Student: The target is a BON domain-containing protein from the Rhizobium/Agrobacterium group.

Target sequence: MVFKLPFSGGSGFEQGNFGHRHAALKSAIASALAYAEDIDASDITVTVVETTIVLEGSVPSQNDMDRAMELAIAIAGAQVHNRLWRQAHH

Starting binder: QSLKQRKRDFKSMIRNIAEILKANGDENFDFDQREREFDKDFDEFAKKMGKKKSKAFLLFFITFLKKMILNN

In silico complex, binder last:
């Protein structure tokens, strides 16, 4: 339940609701990555920093990195940050 | 993975995401409506595509999630 603030429909109030959608987007991206058979997402963590979705962790190849980023962008749009590493010895 | 199991897995994930949206006070969110839409859309898509393409089902799933979360 969201309490009404004293200022009428302020941007802070909308940002709060937008922040909740980012939690849903995070869960959606994690679910889609887990479902995708062509992505090894076992070492990927999806996090939210302010209004940005961040992919952190590691992937076994550049193809996995590209696919993971493409999937995340398809769900959340352009506010996705890539902090993935390619695994060197795994 | 059978179509039945795939549908069950998608519904479980959709439920979890819907609970996140509901818990945040989205009074206009009609989960029952969204679940009925998912059931219908999935069955129609599966009939059209058959059991062949995991990637096609992933795209279907992503499209539904975006609509549910962003209210497109």
């Amino acid at each position: 339940m969201v309490f009404k603030l004293p200022f009428s429909g302020g941007s802070g109030f909308e940002q709060g609701n937008f922040g909740h959608r980012h939690a849903a987007l995070k869960s959606a991206i994690a679910s889609a990555l887990a479902y995708a058979e062509d992505i090894d997402a076992s070492d990927i963590t999806v996090t939210v920093v302010e209004t940005t979705i961040v992919l952190e962790g590691s992937v076994p190849s550049q193809n996995d990195m590209d696919r993971a980023m493409e999937l995340a962008i398809a769900i959340a749009g352009a506010q996705v940050h890539n902090r993935l590493w390619r695994q060197a010895h795994h | 993975q059978s179509l039945k199991q795939r549908k069950r897995d998608f519904k479980s994930m959709i439920r979890n995401i819907a609970e996140i949206l509901k818990a945040n006070g989205d009074e206009n969110f009609d989960f029952d409506q969204r679940e009925r839409e998912f059931d219908k859309d999935f069955d129609e898509f599966a009939k059209k595509m058959g059991k062949k393409k995991s990637k096609a089902f992933l795209l279907f799933f992503i499209t539904f999630l975006k609509k549910m979360i962003l209210n497109n």

All structures and binding changes here are computed predictions, not laboratory measurements.

What happens with the binder mutations I17G+N24Y+I62A?

Tutor: I17 lies against the target's A24, S27 and A28, N24 against its H20, and I62 against its L71 and I75. Predicted affinity decreases. Y24 keeps target H20 and A62 meets target A74 and I75, but G17 only grazes target A24. Glycine probably sacrifices both packing and helix stability.

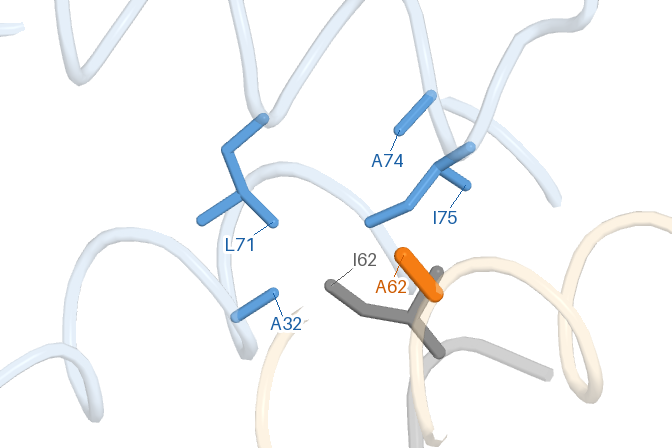
I62A beside target L71, A74 and I75, with the old side chain gray, the new one orange and target residues blue. In every panel, a dashed line is a polar contact in that particular model; the text goes by what most predictions agree on, which may be fewer bonds.

Student: What about L58E+L65N+I69R, again from the start?

Tutor: These helix 3 residues cover target A32, Y35, A36 and L71 (from L58), A28 (from L65), and A24 and L25 (from I69). The predicted loss is large. No reliable bound arrangement emerges, plausibly because polar side chains suit this greasy surface poorly.

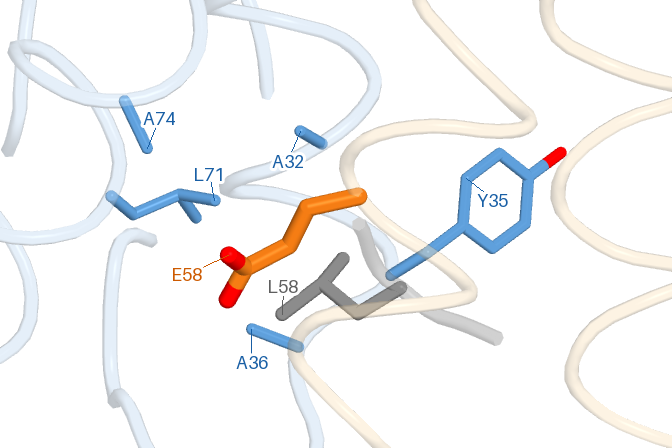
L58E near target A32, Y35, A36 and L71.

Student: And L21F+S54A+L65V?

Tutor: L21 touches target A24, S54 hydrogen-bonds to target E37, and L65 meets target A28. The variant is predicted to be neutral, so the start remains the current lead. F21 adds target H20, perhaps offsetting the fainter contacts of A54 and V65.

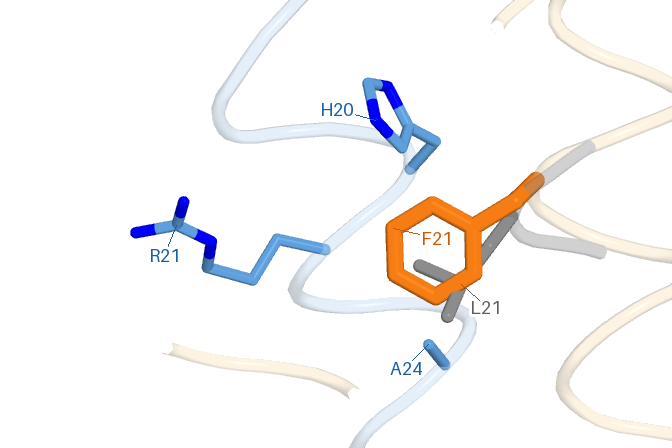
L21F beside target H20, R21 and A24.

Student: How does M13I+L21M+R34E+K55R fare?

Tutor: M13 rests on target S31 and L21 on target A24, while K55 forms a salt bridge with target D38. R34, in helix 2, has no lasting contact. Predicted affinity increases, making this the current lead. I13, M21 and R55 keep those partners, although R55 nears the positive target R67, and E34 stays unengaged. The contacts don't explain the gain.

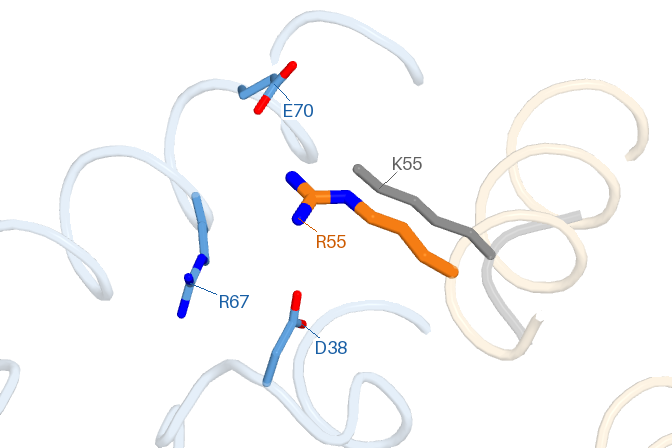
K55R near target D38, R67 and E70.

Student: What does D9V+I20V+L58E do to that design?

Tutor: D9 touches the target's Y35, I20 its A23 and A24, and L58 its A36. Predicted affinity falls. V9 keeps its partner, while V20 retains only target A23. E58 pairs with target R67 but approaches target D38, so repulsion and lost nonpolar contact may outweigh the salt bridge.

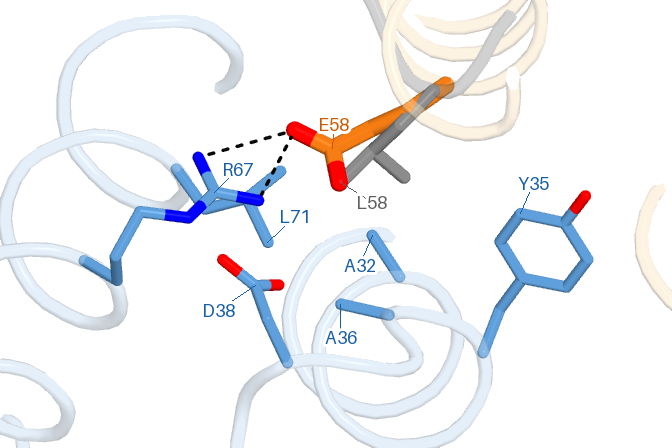
L58E among target A36, D38, R67 and L71.

Student: And R6N+L65M+N72S?

Tutor: R6 and N72 merely brush target Y35 and R21, respectively, and L65 sits on target A28. This variant is far inferior by the score. N6 hydrogen-bonds to target Y35, M65 keeps target A28, and S72 disengages, none of which accounts for so large a drop.

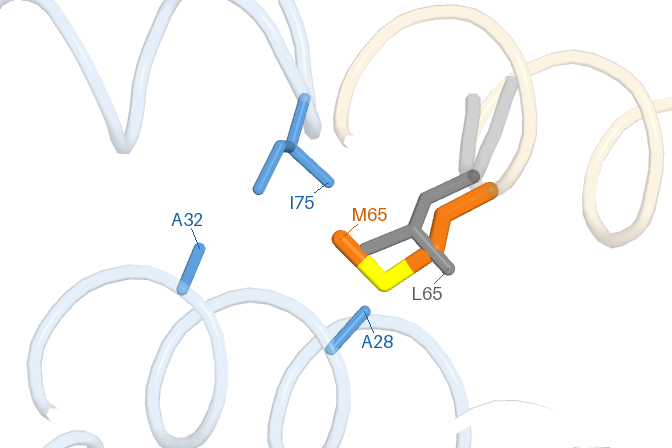
L65M near target A28, A32 and I75.

Student: What comes of I13Y+R55N+L58I?

Tutor: I13 contacts target S31, R55 pairs with target D38, and L58 meets target A36. There is a predicted loss. Y13 and I58 both add target Y35, but the short, neutral N55 gives up the salt bridge, a plausible cost.

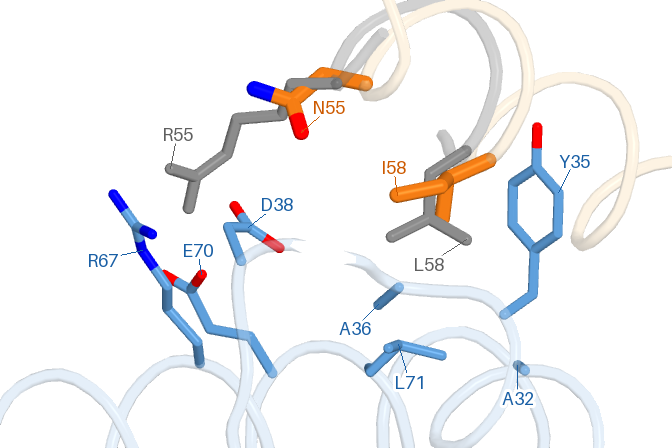
L58I and R55N near target Y35, A36 and D38.

Student: How about R6I+I13M+R15K+N24A?

Tutor: Along helix 1, R6 grazes target Y35, I13 touches target S31, R15 has no stable partner, and N24 skims target H20 and A23. Predicted affinity falls steeply. I6, M13 and K15 behave much like their predecessors, and binder A24 settles against target H20. Binder L70 loses target L25, but the cause remains unclear.

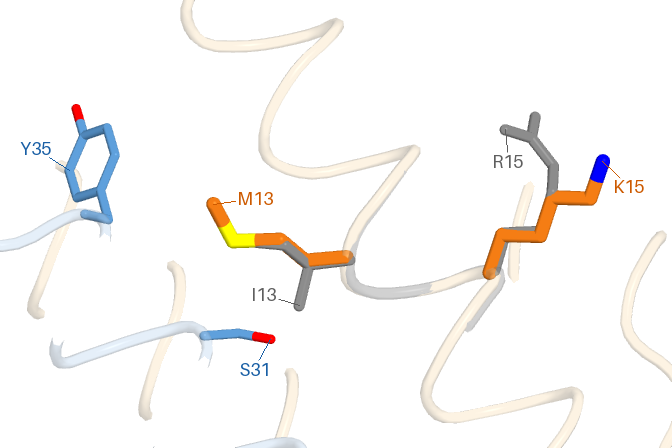
I13M and R15K with target S31 and Y35, the old binder overlaid on the new pose.

Student: And I62V+L65F+I69A?

Tutor: I62 covers target L71 and I75, L65 target A28, and I69 target R21, A24 and L25. The combination is predicted to be deleterious. The binder shifts, and F65 spans target L25, A28 and I75. However, V62 loses target L71, and A69 keeps only a backbone hydrogen bond to target R21. That lost packing may contribute.

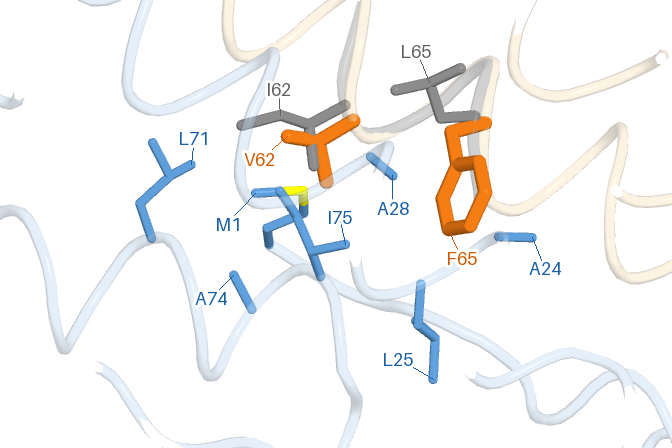
I62V and L65F near target L25, A28, L71 and I75, the old binder overlaid on the new pose.

Student: What happens with I17V+D26A+I62A?

Tutor: I17 meets target A28, the loop residue D26 brushes target R21, and I62 covers target L71 and I75. Predicted affinity rises sharply, and this becomes the current lead. V17 touches the target's A24 and A28, A26 its H20, and A62 its A74 and I75. Binder D9 and R55 gain hydrogen bonds to target Y35 and the target R67 backbone, respectively. Smaller side chains may let the helices seat better. Yet I62A also appears in the losing variant with I17G, so no single mutation earns the credit.

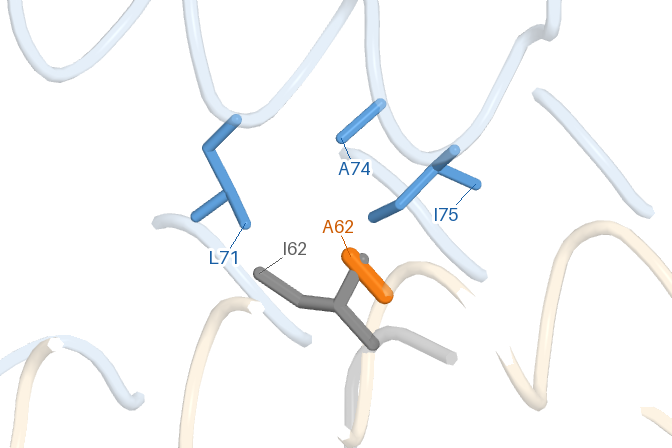
I62A against target L71, A74 and I75.

Student: From there, what about M21K+L58F+L59R+N71D?

Tutor: M21 contacts target H20 and A24, L58 target A36 and L71, and L59 target E70, while N71 grazes target R21. The predicted loss is large. K21 loses target A24, F58 trades target L71 for Y35, R59 hardly reaches target E70, and D71 disengages. Poorer nonpolar packing is a likely cause.

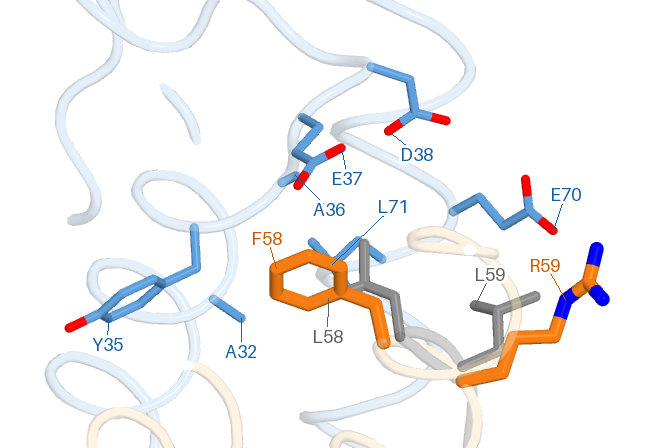
L58F and L59R near target Y35, A36, E70 and L71.

Student: And L65V+L70D+N72L?

Tutor: L65 now rests on target I75, and the backbones of L70 and N72 hydrogen-bond to target R21 and H20, respectively. Predicted affinity decreases. D70 forms a salt bridge with target R21, but V65 and L72 make only glancing contacts, and the backbone bonds from binder positions 69, 70 and 72 vanish. The charge pair apparently cannot compensate.

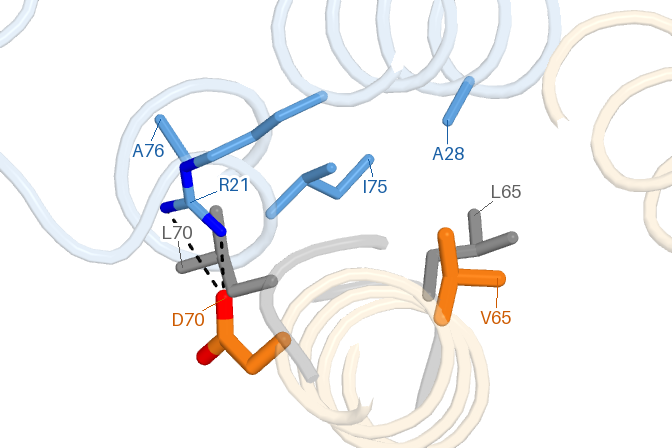
L65V and L70D near target R21, A28 and I75.

Student: How does F10W+R55W+L65Y compare?

Tutor: F10 touches target Y35 and L65 target I75, while R55 bridges target D38 and E70 and bonds to the target R67 backbone. The variant is far inferior by the score. W10 and Y65 keep those partners, with Y65 adding target A28. W55 lies against target I39, R67 and E70 without arginine's polar bonds, suggesting that bulk cannot replace them.

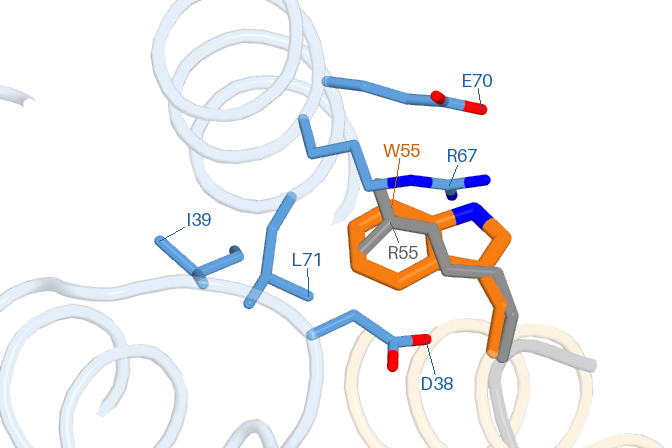
R55W among target D38, I39, R67 and E70.

Student: What about I20V+N24A+A26D?

Tutor: I20 touches target A23, and both N24 and A26 touch target H20. Predicted affinity is essentially unchanged, so the current lead stays. Binder V20 and A24 preserve those contacts, while D26 lets go. This hints that alanine at 26 is not essential to the earlier gain.

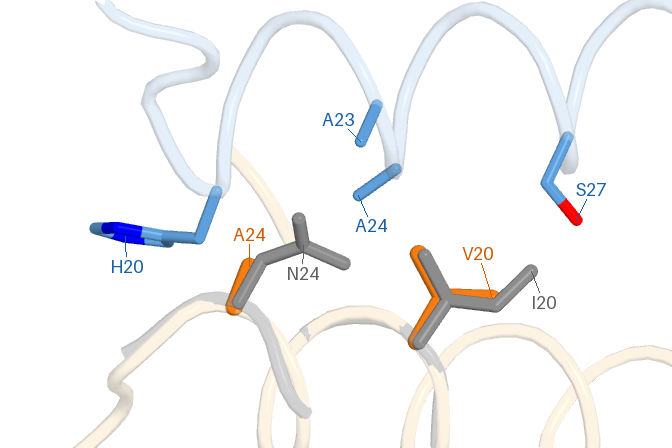
I20V and N24A near target H20, A23 and A24.

Student: And R55Q+L65S+L70N?

Tutor: R55 pairs with target D38 and E70, L65 meets target I75, and L70's backbone bonds to target R21. Predicted affinity falls sharply. The binder cannot be placed reliably, possibly because a charged anchor and a hydrophobic contact disappear together.

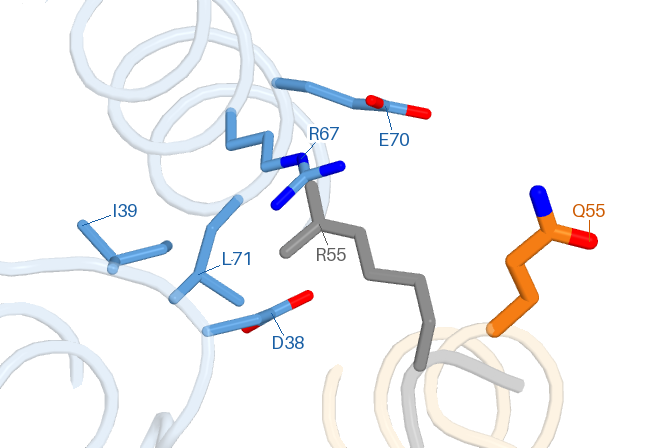
R55Q near target D38, R67 and E70.

Student: What does I20G+R55Q+I69H+L70T do?

Tutor: I20 meets target A23, R55 target D38 and E70, I69 target R21, A24 and L25, and L70 target R21. The set is predicted to be strongly deleterious. Without a dependable complex, lost charge pairing and packing are only suspected causes.

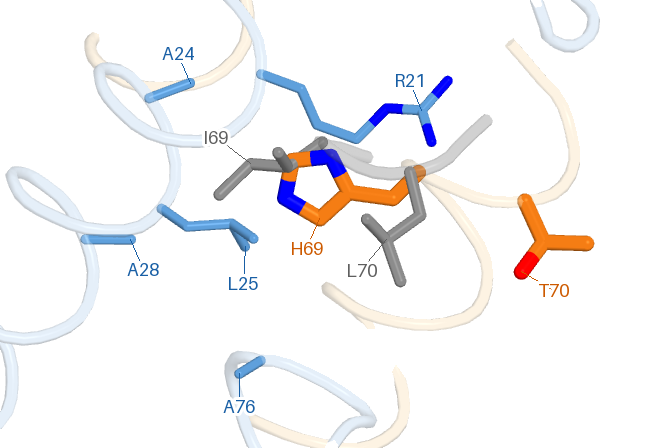
I69H and L70T near target R21, A24 and L25.

Student: How about L59I+L65R+K66M+N72A?

Tutor: L59 touches the target's E70, L65 its I75, K66 its I75 and G77, and N72's backbone its H20. There is a large predicted loss. The binding geometry is uncertain, though arginine at 65 would plausibly clash with the nonpolar surface.

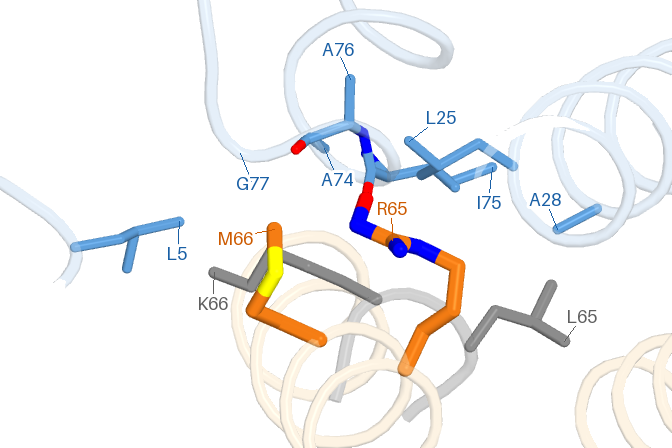
L65R and K66M near target A28, I75 and G77.

Student: And D9E+A62K+K66R+L70K?

Tutor: D9 hydrogen-bonds to target Y35, A62 fits against target A74 and I75, K66 meets target I75 and G77, and L70's backbone bonds to target R21. Predicted affinity decreases greatly. No trustworthy complex results; perhaps a long, charged lysine cannot fit at position 62.

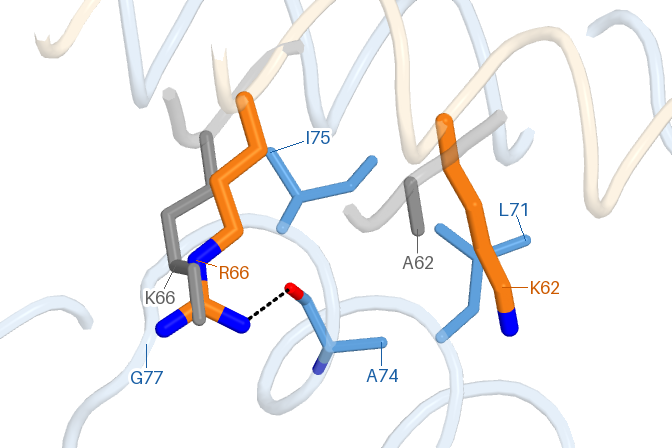
A62K and K66R near target A74, I75 and G77.

Student: Which design is best overall?

Tutor: The one carrying M13I+L21M+R34E+K55R and I17V+D26A+I62A. It has a confidently modelled interface and a large predicted gain over the start.

Final binder: QSLKQRKRDFKSIIRNVAEIMKANGAENFDFDQEEREFDKDFDEFAKKMGKKKSRAFLLFFATFLKKMILNN

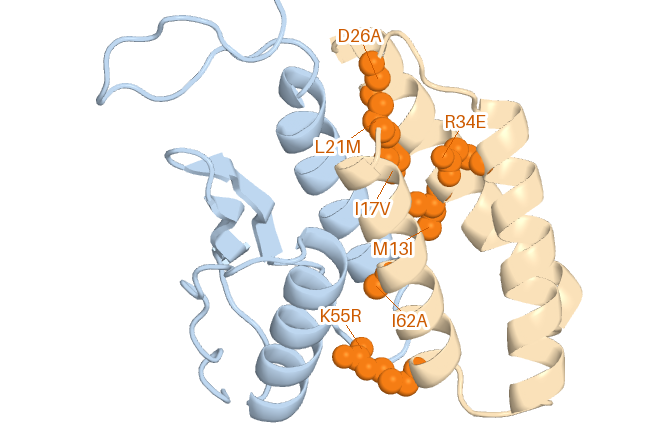
The final complex, with the target pale blue, the binder pale orange and side chains that differ from the start as orange spheres.

Student: What does this target want from a binder?

Tutor: Because the mutations come in groups, individual preferences are inferences. The predictions favor aliphatic side chains on helices 1 and 3: I13, V17 and M21 along the target helix from H20 to Y35, and L58, a small A62 and L65 against the target's L71, A74 and I75. I69 covers target A24 and L25.

Around that core, they favor arginine at 55 between target D38 and E70, D9 and F10 at target Y35, and a C-terminal backbone that hydrogen-bonds to target H20 and R21. They disfavor variants with glycine in helix 1, no positive charge at 55, or polar or charged residues at 58, 62, 65 or 69. Aromatics at 58 or 65 also appear only in predicted losses.